# Mutating an antibody Fv against a pentatricopeptide repeat protein

The target is the mitochondrial pentatricopeptide repeat-containing protein At1g62670 from Phtheirospermum japonicum, possibly just one domain of it.

Target sequence: MFKEGLCELDVVTYGIVIDGLCKAGNVAVAIELLRVMEKRRSCKPDTHIYSMVIDGLCKDRMIDSALKLFDEMSEKDIVPNVVTYSALICGLCNLSRWGEVKMLLEKMIDYKS

Starting VH and VL, each numbered sequentially: VH: EVHLQQSGPELVKPGASVKMSCKTSGYSSTRYSIHWMKQSHGKSLEWIGGIDVRKLEVTYNQKFKVRATLTVGRSSSTAYMDLRSLTSEDSAVYYCVRVHHGITPILTVWGAGTTVTVSS VL: DIVLTQSPGSLTVSLGQRATISCRASESLIEDDMQLLHWYQQKPGQSPKLLIYRAYFLNFGIPARFNGSGSGTDFALTINPVEADDVATYFCQQNLRNTWTFGGGTKLEIK

The two are predicted to dock like this:
């Protein structure tokens, strides 16, 4: 078992736990872990972490929460990837929110990635 | 957390100019605009204009275009509004508003306001 | 210039009742299938607080008793049930074609 209390979790470990929570349908706890990561100096969330939570939110039909998280990525200069955009576009299309789909497609063109 | 700090209250005479500041602190992204709003006592809000801090592009409400100038000191993360030819009708609280260039307006942040009083 | 007309100018309701505030726009606020109409709450001495964006969507942390409805030119904010913390002035705001205007405001009071 891990013995160190201050840095007992790293980005990879947080990622494994968050992925498991999202796959189990427990996105609310995954978000809480994301917020814990954001407060730690050595374990900041990356594109992969955000994309997993965003995908989980989209699958739970919590699209406005997913869009909020996407905008947080942008504010923190964390570059979205194709997984991020695909999850959001699929969720918005299922809700017929075509204006937001257009905005996302425009952002994909602007971001080379 | 992103925070906006606006400059202190101003007491000025009719015909004068005032230059207000709005300093952004927190995360350092430049993907935002600063908008300025006027609110007279007991009244609604009037939009004065907005400036894209990355592109330095400015959009003005036509009512204010002749008298207002929006600028940015990028190295200091500070937006400025210079309002000229003041009258008693310009006595108001002036808000700066940081609008993130995102899909939603959820991350918008409001300053606490700068009170301007125009008296003879 | 897009004019937003709010009614009523003031509203007094009992705790636990429904309050409805209307906002009428001088032209349609639809752009790219989005309703560019937003609702704000402002308490005395405070900055405005976003309640609802794009007519229907609750901002983070806003209770579900706030509800937005309408489309095109006619919009409403409904508060049900009204609680003591809801005493404030409410504004609609639009941003069609990158210009902003606000409604005149509706002051909500409790009996």
């Amino acid at each position: 078992m891990f013995k160190e209390g201050l840095c007992e979790l790293d980005v990879v470990t947080y990622g494994i736990v968050i992925d498991g929570l999202c796959k189990a349908g427990n996105v609310a706890v995954a978000i809480e872990l994301l917020r814990v990561m954001e407060k730690r100096r050595s374990c900041k969330p990356d594109t992969h972490i955000y994309s997993m939570v965003i995908d989980g939110l989209c699958k739970d039909r919590m699209i406005d929460s997913a869009l909020k998280l996407f905008d947080e990525m942008s504010e923190k200069d964390i570059v979205p990837n194709v997984v991020t955009y695909s999850a959001l576009i699929c969720g918005l299309c299922n809700l017929s929110r075509w204006g937001e789909v257009k905005m996302l497609l425009e952002k994909m063109i602007d971001y080379k990635s | 957390e992103v925070h906006l700090q606006q400059s202190g209250p101003e007491l000025v005479k009719p015909g004068a100019s005032v230059k207000m500041s709005c300093k952004t602190s927190g995360y350092s992204s430049t993907r935002y605009s600063i908008h300025w709003m006027k609110q007279s006592h007991g009244k609604s809000l009037e939009w004065i204009g907005g400036i894209d801090v990355r592109k330095l592009e400015v959009t003005y409400n036509q009512k204010f275009k002749v008298r207002a100038t929006l600028t940015v000191g990028r190295s200091s993360s500070t937006a400025y509004m210079d309002l000229r030819s003041l009258t008693s009708e310009d006595s108001a609280v002036y808000y700066c508003v940081r609008v993130h260039h995102g899909i939603t307006p959820i991350l918008t942040v409001w300053g606490a306001g700068t009170t301007v009083t125009v008296s003879s | 210039d897009i004019v937003l007309t709010q009614s009523p100018g003031s509203l007094t309701v009992s705790l636990g009742q429904r309050a409805t505030i209307s906002c009428r726009a001088s032209e349609s606020l639809i752009e790219d299938d989005m309703q560019l109409l937003h609702w704000y709450q402002q308490k005395p001495g405070q900055s405005p607080k976003l309640l609802i964006y794009r007519a229907y969507f609750l901002n983070f942390g806003i209770p579900a008793r706030f509800n937005g409805s309408g489309s095109g030119t006619d919009f409403a904010l409904t508060i049900n049930p009204v609680e003591a913390d809801d005493v404030a002035t409410y504004f609609c705001q639009q941003n069609l074609r990158n210009t902003w205007t606000f409604g005149g405001g509706t002051k909500l009071e409790i009996k």

All structures and binding outcomes here are predicted, not measured.

## Trial 1: VH H to L at position 101; VL M to I at position 34, F to M at position 57

VH H101, in CDR-H3, hydrogen-bonds through its backbone to target K107. VL M34 (CDR-L1) packs against target G99 and M103, and VL F57 (CDR-L2) against target D64 and R97. Do these mutations help or hinder binding?

Result: A predicted hindrance, so the starting design stays. VH L101 keeps the backbone bond, VL I34 meets target E100 and M103, and VL M57 meets target D64 and K68. The pose shifts, gaining CDR-H1 contacts but losing CDR-H3 hydrogen bonds to target D71 and S74, which may explain the decline.

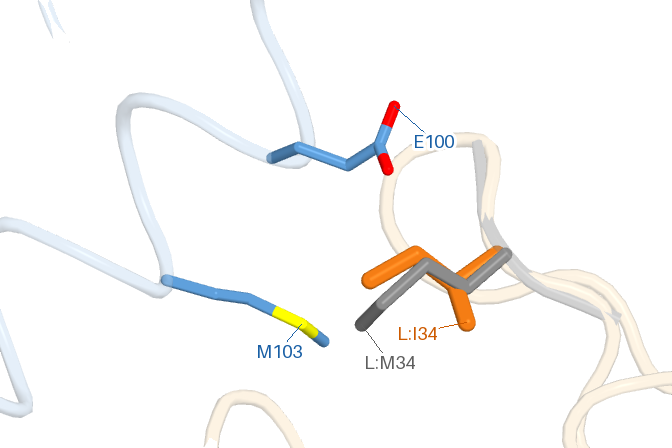
VL M to I at position 34 near target E100 and M103, with the old binder overlaid on the new pose (old side chain gray, new orange, target blue). Here and below, any dashes link polar atoms that lie close in one sampled model; the text counts only contacts that most of the models share.

## Trial 2: VH T to H at position 104

VH T104, in CDR-H3, rests on target L67 and hydrogen-bonds to target D71 through both backbone and side chain. How does histidine affect affinity?

Result: Predicted affinity falls sharply, and the mutation is dropped. No reliable pose emerges. The larger ring probably cannot reproduce the compact hydroxyl's bond to the carboxylate.

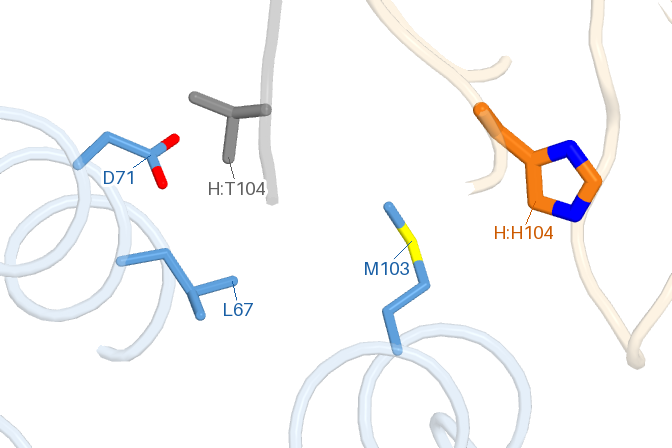
VH T to H at position 104, overlaid on the earlier pose near target L67, D71 and M103.

## Trial 3: VH R to G at position 54; VL D to N at position 32, M to L at position 34

VH R54 (CDR-H2) makes no lasting contact. VL D32 (CDR-L1) forms a salt bridge with target K102 and a backbone bond with target G99, while VL M34 lies against target M103. Is this a better or a worse binder?

Result: A much worse binder in the model, with no dependable placement, so it is discarded. Asparagine cannot form the salt bridge, but any of the three mutations could be responsible.

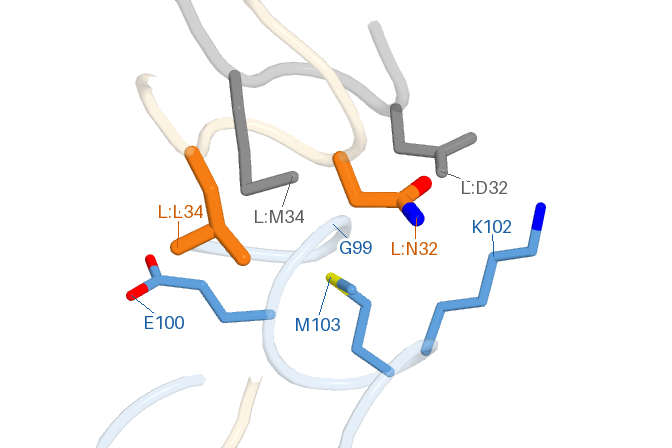
VL D to N at position 32 and M to L at position 34, near target G99, E100, K102 and M103.

## Trial 4: VH G to Y at position 102; VL Y to F at position 53, F to L at position 57

VH G102, in CDR-H3, grazes target D71, M103 and K107. Framework residue VL Y53 brushes target D64, which VL F57 also contacts. What is your verdict?

Result: A large predicted hindrance, and nothing is kept. The pose becomes uncertain. Tyrosine may crowd the space glycine occupies, though its effect is not isolated.

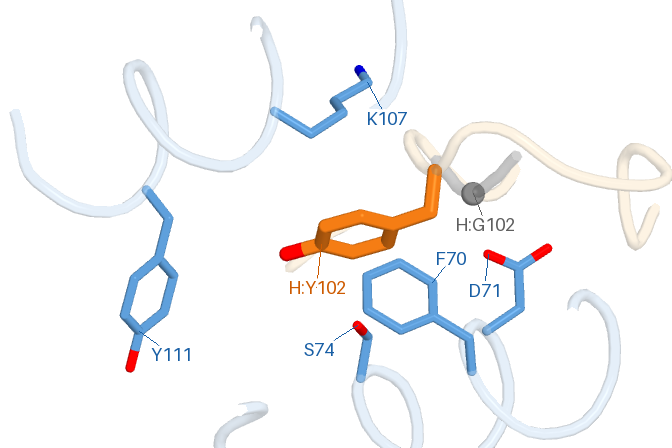
VH G to Y at position 102, near target F70, D71, S74, K107 and Y111.

## Trial 5: VH G to S at position 102; VL Y to D at position 53, F to K at position 57

These are the same three residues: VH G102 beside target D71, and the two VL aromatics near target D64. What happens to affinity?

Result: Computed affinity drops steeply, with no settled pose, and the set is rejected. The new charges could face like charges on target D64 and R97, or serine may fit poorly.

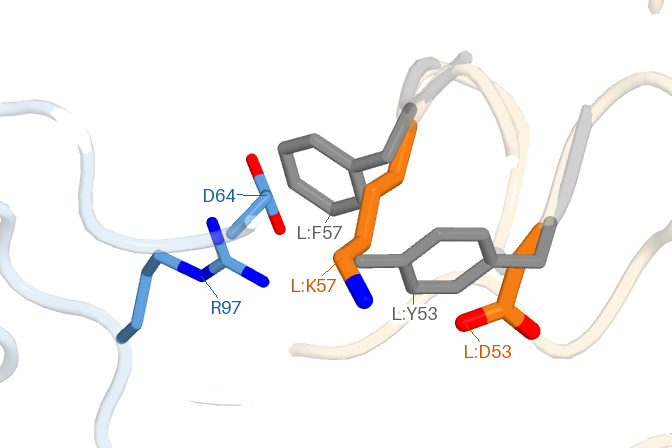
VL F to K at position 57 and Y to D at position 53, overlaid on the earlier pose near target D64 and R97.

## Trial 6: VH L to A at position 107

VH L107, in CDR-H3, lies across target D71, E72 and E75 on one helix. Does alanine make a better or a worse binder?

Result: A far worse predicted binder, lacking a trustworthy pose, so leucine stays. Even acidic side chains offer methylene groups to pack against, and alanine is probably too short to reach them.

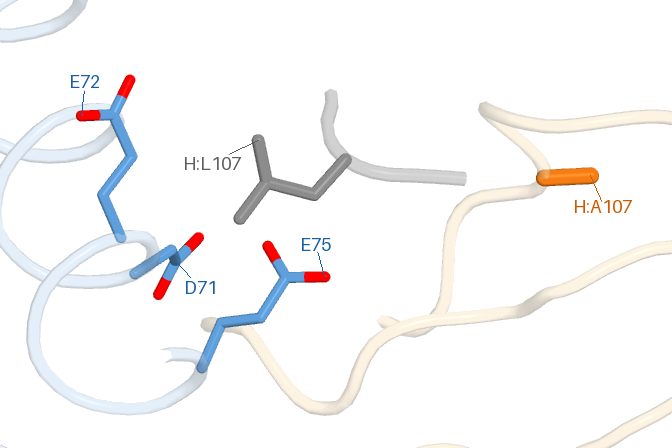
VH L to A at position 107, overlaid on the earlier pose near target D71, E72 and E75.

## Trial 7: VH T to L at position 104; VL D to F at position 32, R to L at position 54

VH T104 hydrogen-bonds to target D71. VL D32 and VL R54 (CDR-L2) form salt bridges with target K102 and E100, respectively. Are hydrophobic replacements a help or a hindrance?

Result: A severe hindrance in the prediction, so none is retained. No convincing complex appears, plausibly because three polar interactions disappear together.

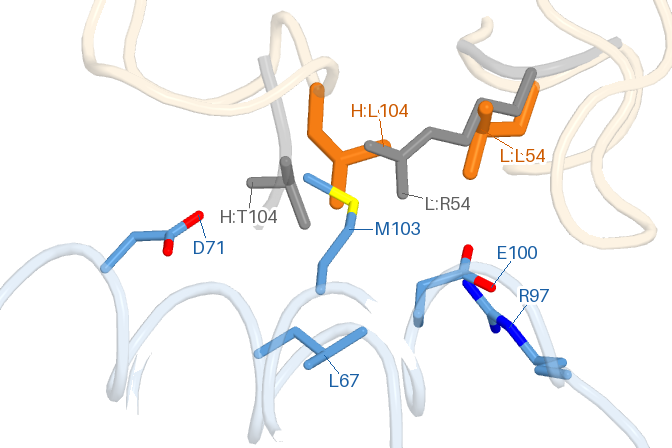
VH T to L at position 104 and VL R to L at position 54, overlaid on the earlier pose near target L67, D71, R97, E100 and M103.

## Trial 8: VL R to Y at position 54

Here only VL R54, the salt-bridge partner of target E100, changes. What is the effect on affinity?

Result: Expected affinity decreases greatly, the pose is unresolved, and arginine remains. Tyrosine can donate a hydrogen bond but carries no positive charge, which suggests that the charge pairing matters.

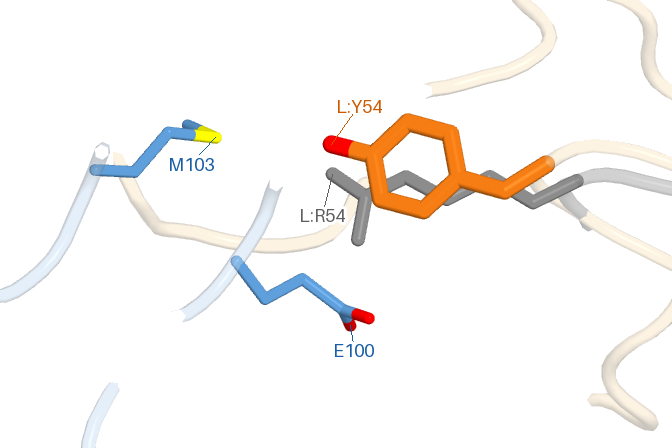
VL R to Y at position 54, near target E100 and M103.

## Trial 9: VH G to S at position 102; VL D to F at position 33, F to L at position 57

VH G102 sits close to target K107, VL D33 (CDR-L1) just reaches target W98, and VL F57 covers target D64 and R97. Does the binder get better or worse?

Result: Much worse, as modelled, and the mutations are set aside. Without a reliable pose the cause is unclear, although serine again replaces VH G102.

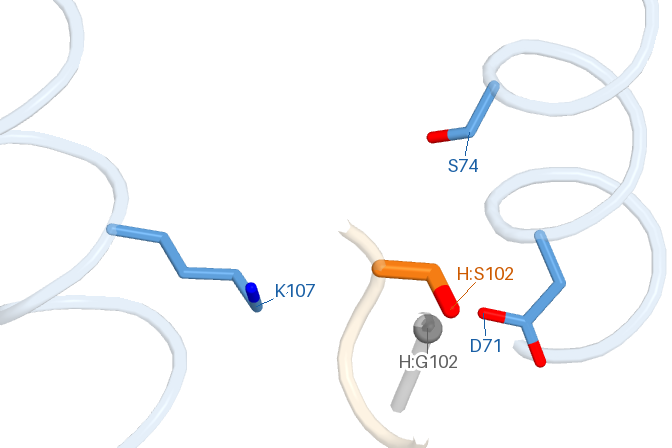
VH G to S at position 102, near target D71, S74 and K107.

## Trial 10: VH G to T at position 102

VH G102, in light contact with target D71, M103 and K107, now changes alone. Does threonine help or hinder?

Result: It is predicted to hinder greatly, leaving no credible pose, so glycine stays. The loop probably needs glycine's tiny size or unusual backbone freedom, consistent with the tyrosine and serine variants.

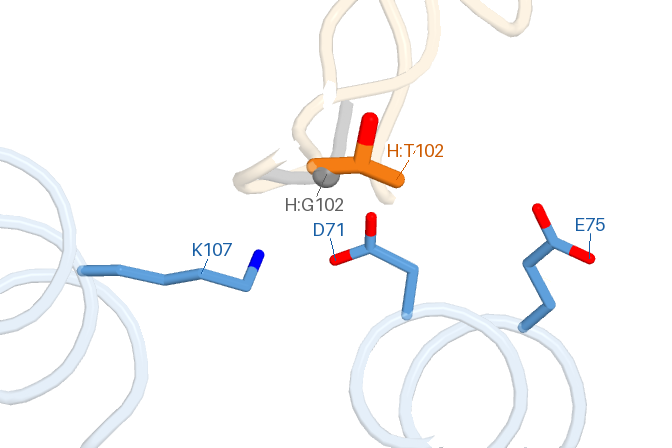
VH G to T at position 102, near target D71, E75 and K107.

## Trial 11: VH I to T at position 106

VH I106, in CDR-H3, packs against target K68. How does affinity respond to threonine?

Result: Predicted affinity increases, making this the best design so far. VH T106 only skims the lysine, so contacts do not explain the gain. A smaller, polar residue may suit this charged surroundings better.

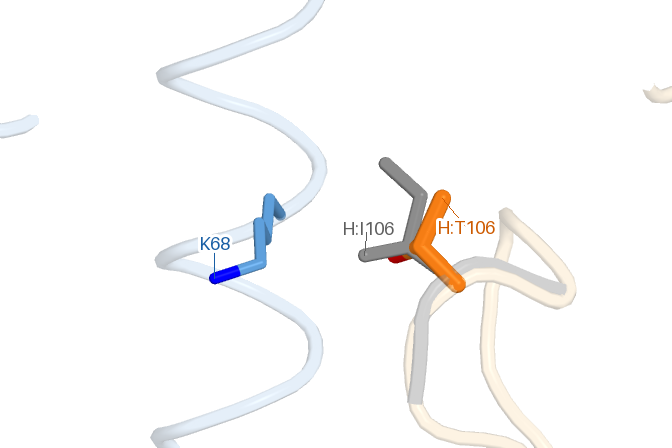
VH I to T at position 106, near target K68.

## Trial 12: VH L to G at position 56, H to F at position 100; VL D to W at position 32

VH L56 (CDR-H2) has no stable contact. VH H100 (CDR-H3) hydrogen-bonds to target S74 and the D71 backbone, and VL D32 pairs with target K102. Is the binder better or worse than the best design so far?

Result: A better predicted binder, and all three mutations carry forward. VH F100 packs against target D71, S74 and E75, and VL W32 against target W98, G99 and K102. VL D33 gains hydrogen bonds to the backbone of target W98 and G99. These additions may outweigh the lost polar bonds, but no single mutation can be credited.

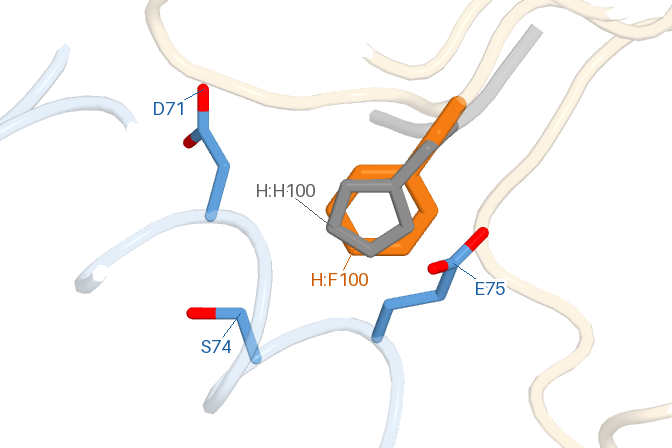
VH H to F at position 100, near target D71, S74 and E75.

## Trial 13: VH G to L at position 102; VL R to A at position 54, F to N at position 60

VH G102 lies near target M103, VL R54 pairs with target E100, and VL F60 (CDR-L2) rests on target S65 and K68. Help, hindrance or neither?

Result: A major computed hindrance, with no secure pose, so the trial 12 design stands. The glycine and arginine each proved sensitive alone, so asparagine cannot be judged.

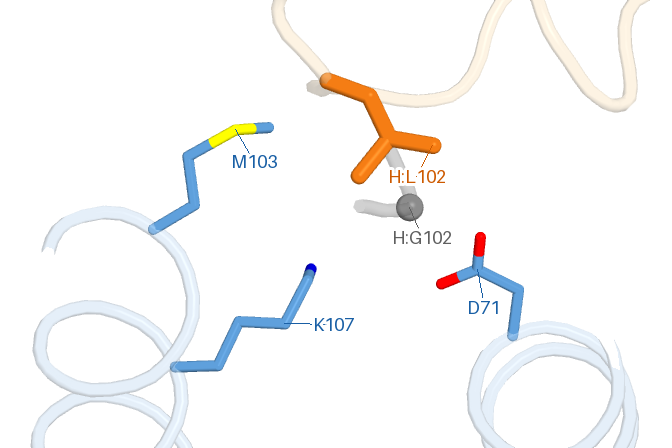
VH G to L at position 102, overlaid on the earlier pose near target D71, M103 and K107.

## Trial 14: VH Y to D at position 27; VL L to V at position 29, F to I at position 57

VH Y27 (CDR-H1) leans on target E75 and K76. VL L29 (CDR-L1) has no steady partner, and VL F57 contacts target D64 and R97. Which way does affinity move?

Result: Modelled affinity rises, giving a new best design so far. The contacts do not say why. VL I57 retains only target D64, VL V29 stays uninvolved, and VH R31 loses a salt bridge to target D110. VH D27 and VL D33 even approach like charges, target E75 and E100.

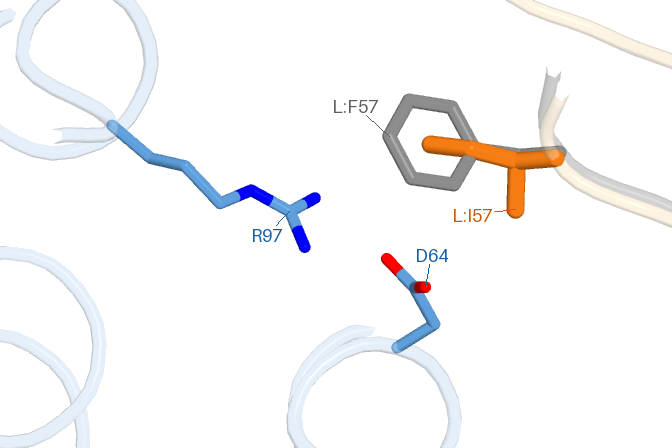
VL F to I at position 57, near target D64 and R97.

## Trial 15: VH S to V at position 28, F to Q at position 100, I to K at position 103

VH S28 (CDR-H1) skims target E75, K76 and D77, and VH F100 covers target S74. VH I103 (CDR-H3) nestles among target L67, F70, E100, M103, L104 and K107. Better binder or worse?

Result: Far worse by prediction, with no firm pose, so the mutations are dropped. Burying lysine in a largely hydrophobic pocket is a likely cause, though it is not tested alone.

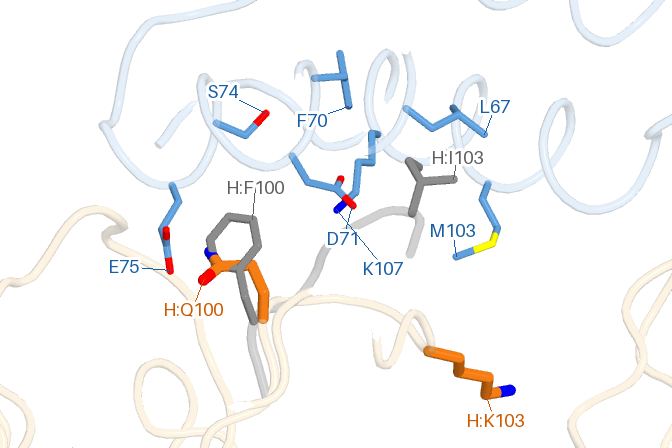
VH I to K at position 103 and F to Q at position 100, overlaid on the earlier pose near target L67, F70, D71, S74, E75, M103 and K107.

## What this target wants

The best design overall combines the mutations from trials 11, 12 and 14. It is predicted to bind far better than the start, with a confidently modelled interface.

Final sequences: VH: EVHLQQSGPELVKPGASVKMSCKTSGDSSTRYSIHWMKQSHGKSLEWIGGIDVRKGEVTYNQKFKVRATLTVGRSSSTAYMDLRSLTSEDSAVYYCVRVFHGITPTLTVWGAGTTVTVSS VL: DIVLTQSPGSLTVSLGQRATISCRASESVIEWDMQLLHWYQQKPGQSPKLLIYRAYILNFGIPARFNGSGSGTDFALTINPVEADDVATYFCQQNLRNTWTFGGGTKLEIK

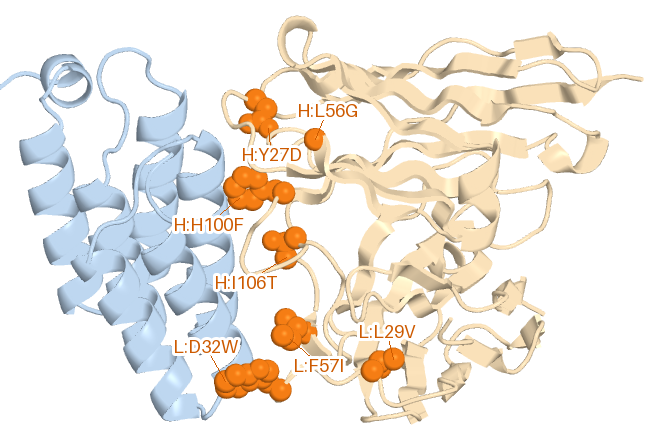
The final complex, with the target pale blue, the binder pale orange and side chains that differ from the start as orange spheres.

The predictions favor a CDR-H3 fitted closely to the target's helices: glycine at VH 102, hydrophobic isoleucine in the pocket at VH 103, threonine bonding to target D71 at VH 104, and leucine's reach at VH 107. Arginines at VH 98 and VL 54 pair with target E75 and E100. Threonine is preferred to isoleucine at VH 106, while phenylalanine at VH 100 and tryptophan at VL 32 are supported only as part of a combination.

The predictions argue against adding a side chain at VH 102, enlarging VH 104, shortening VH 107 or removing the charge at VL 54. Less directly, they also discourage placing a charge in the hydrophobic pocket.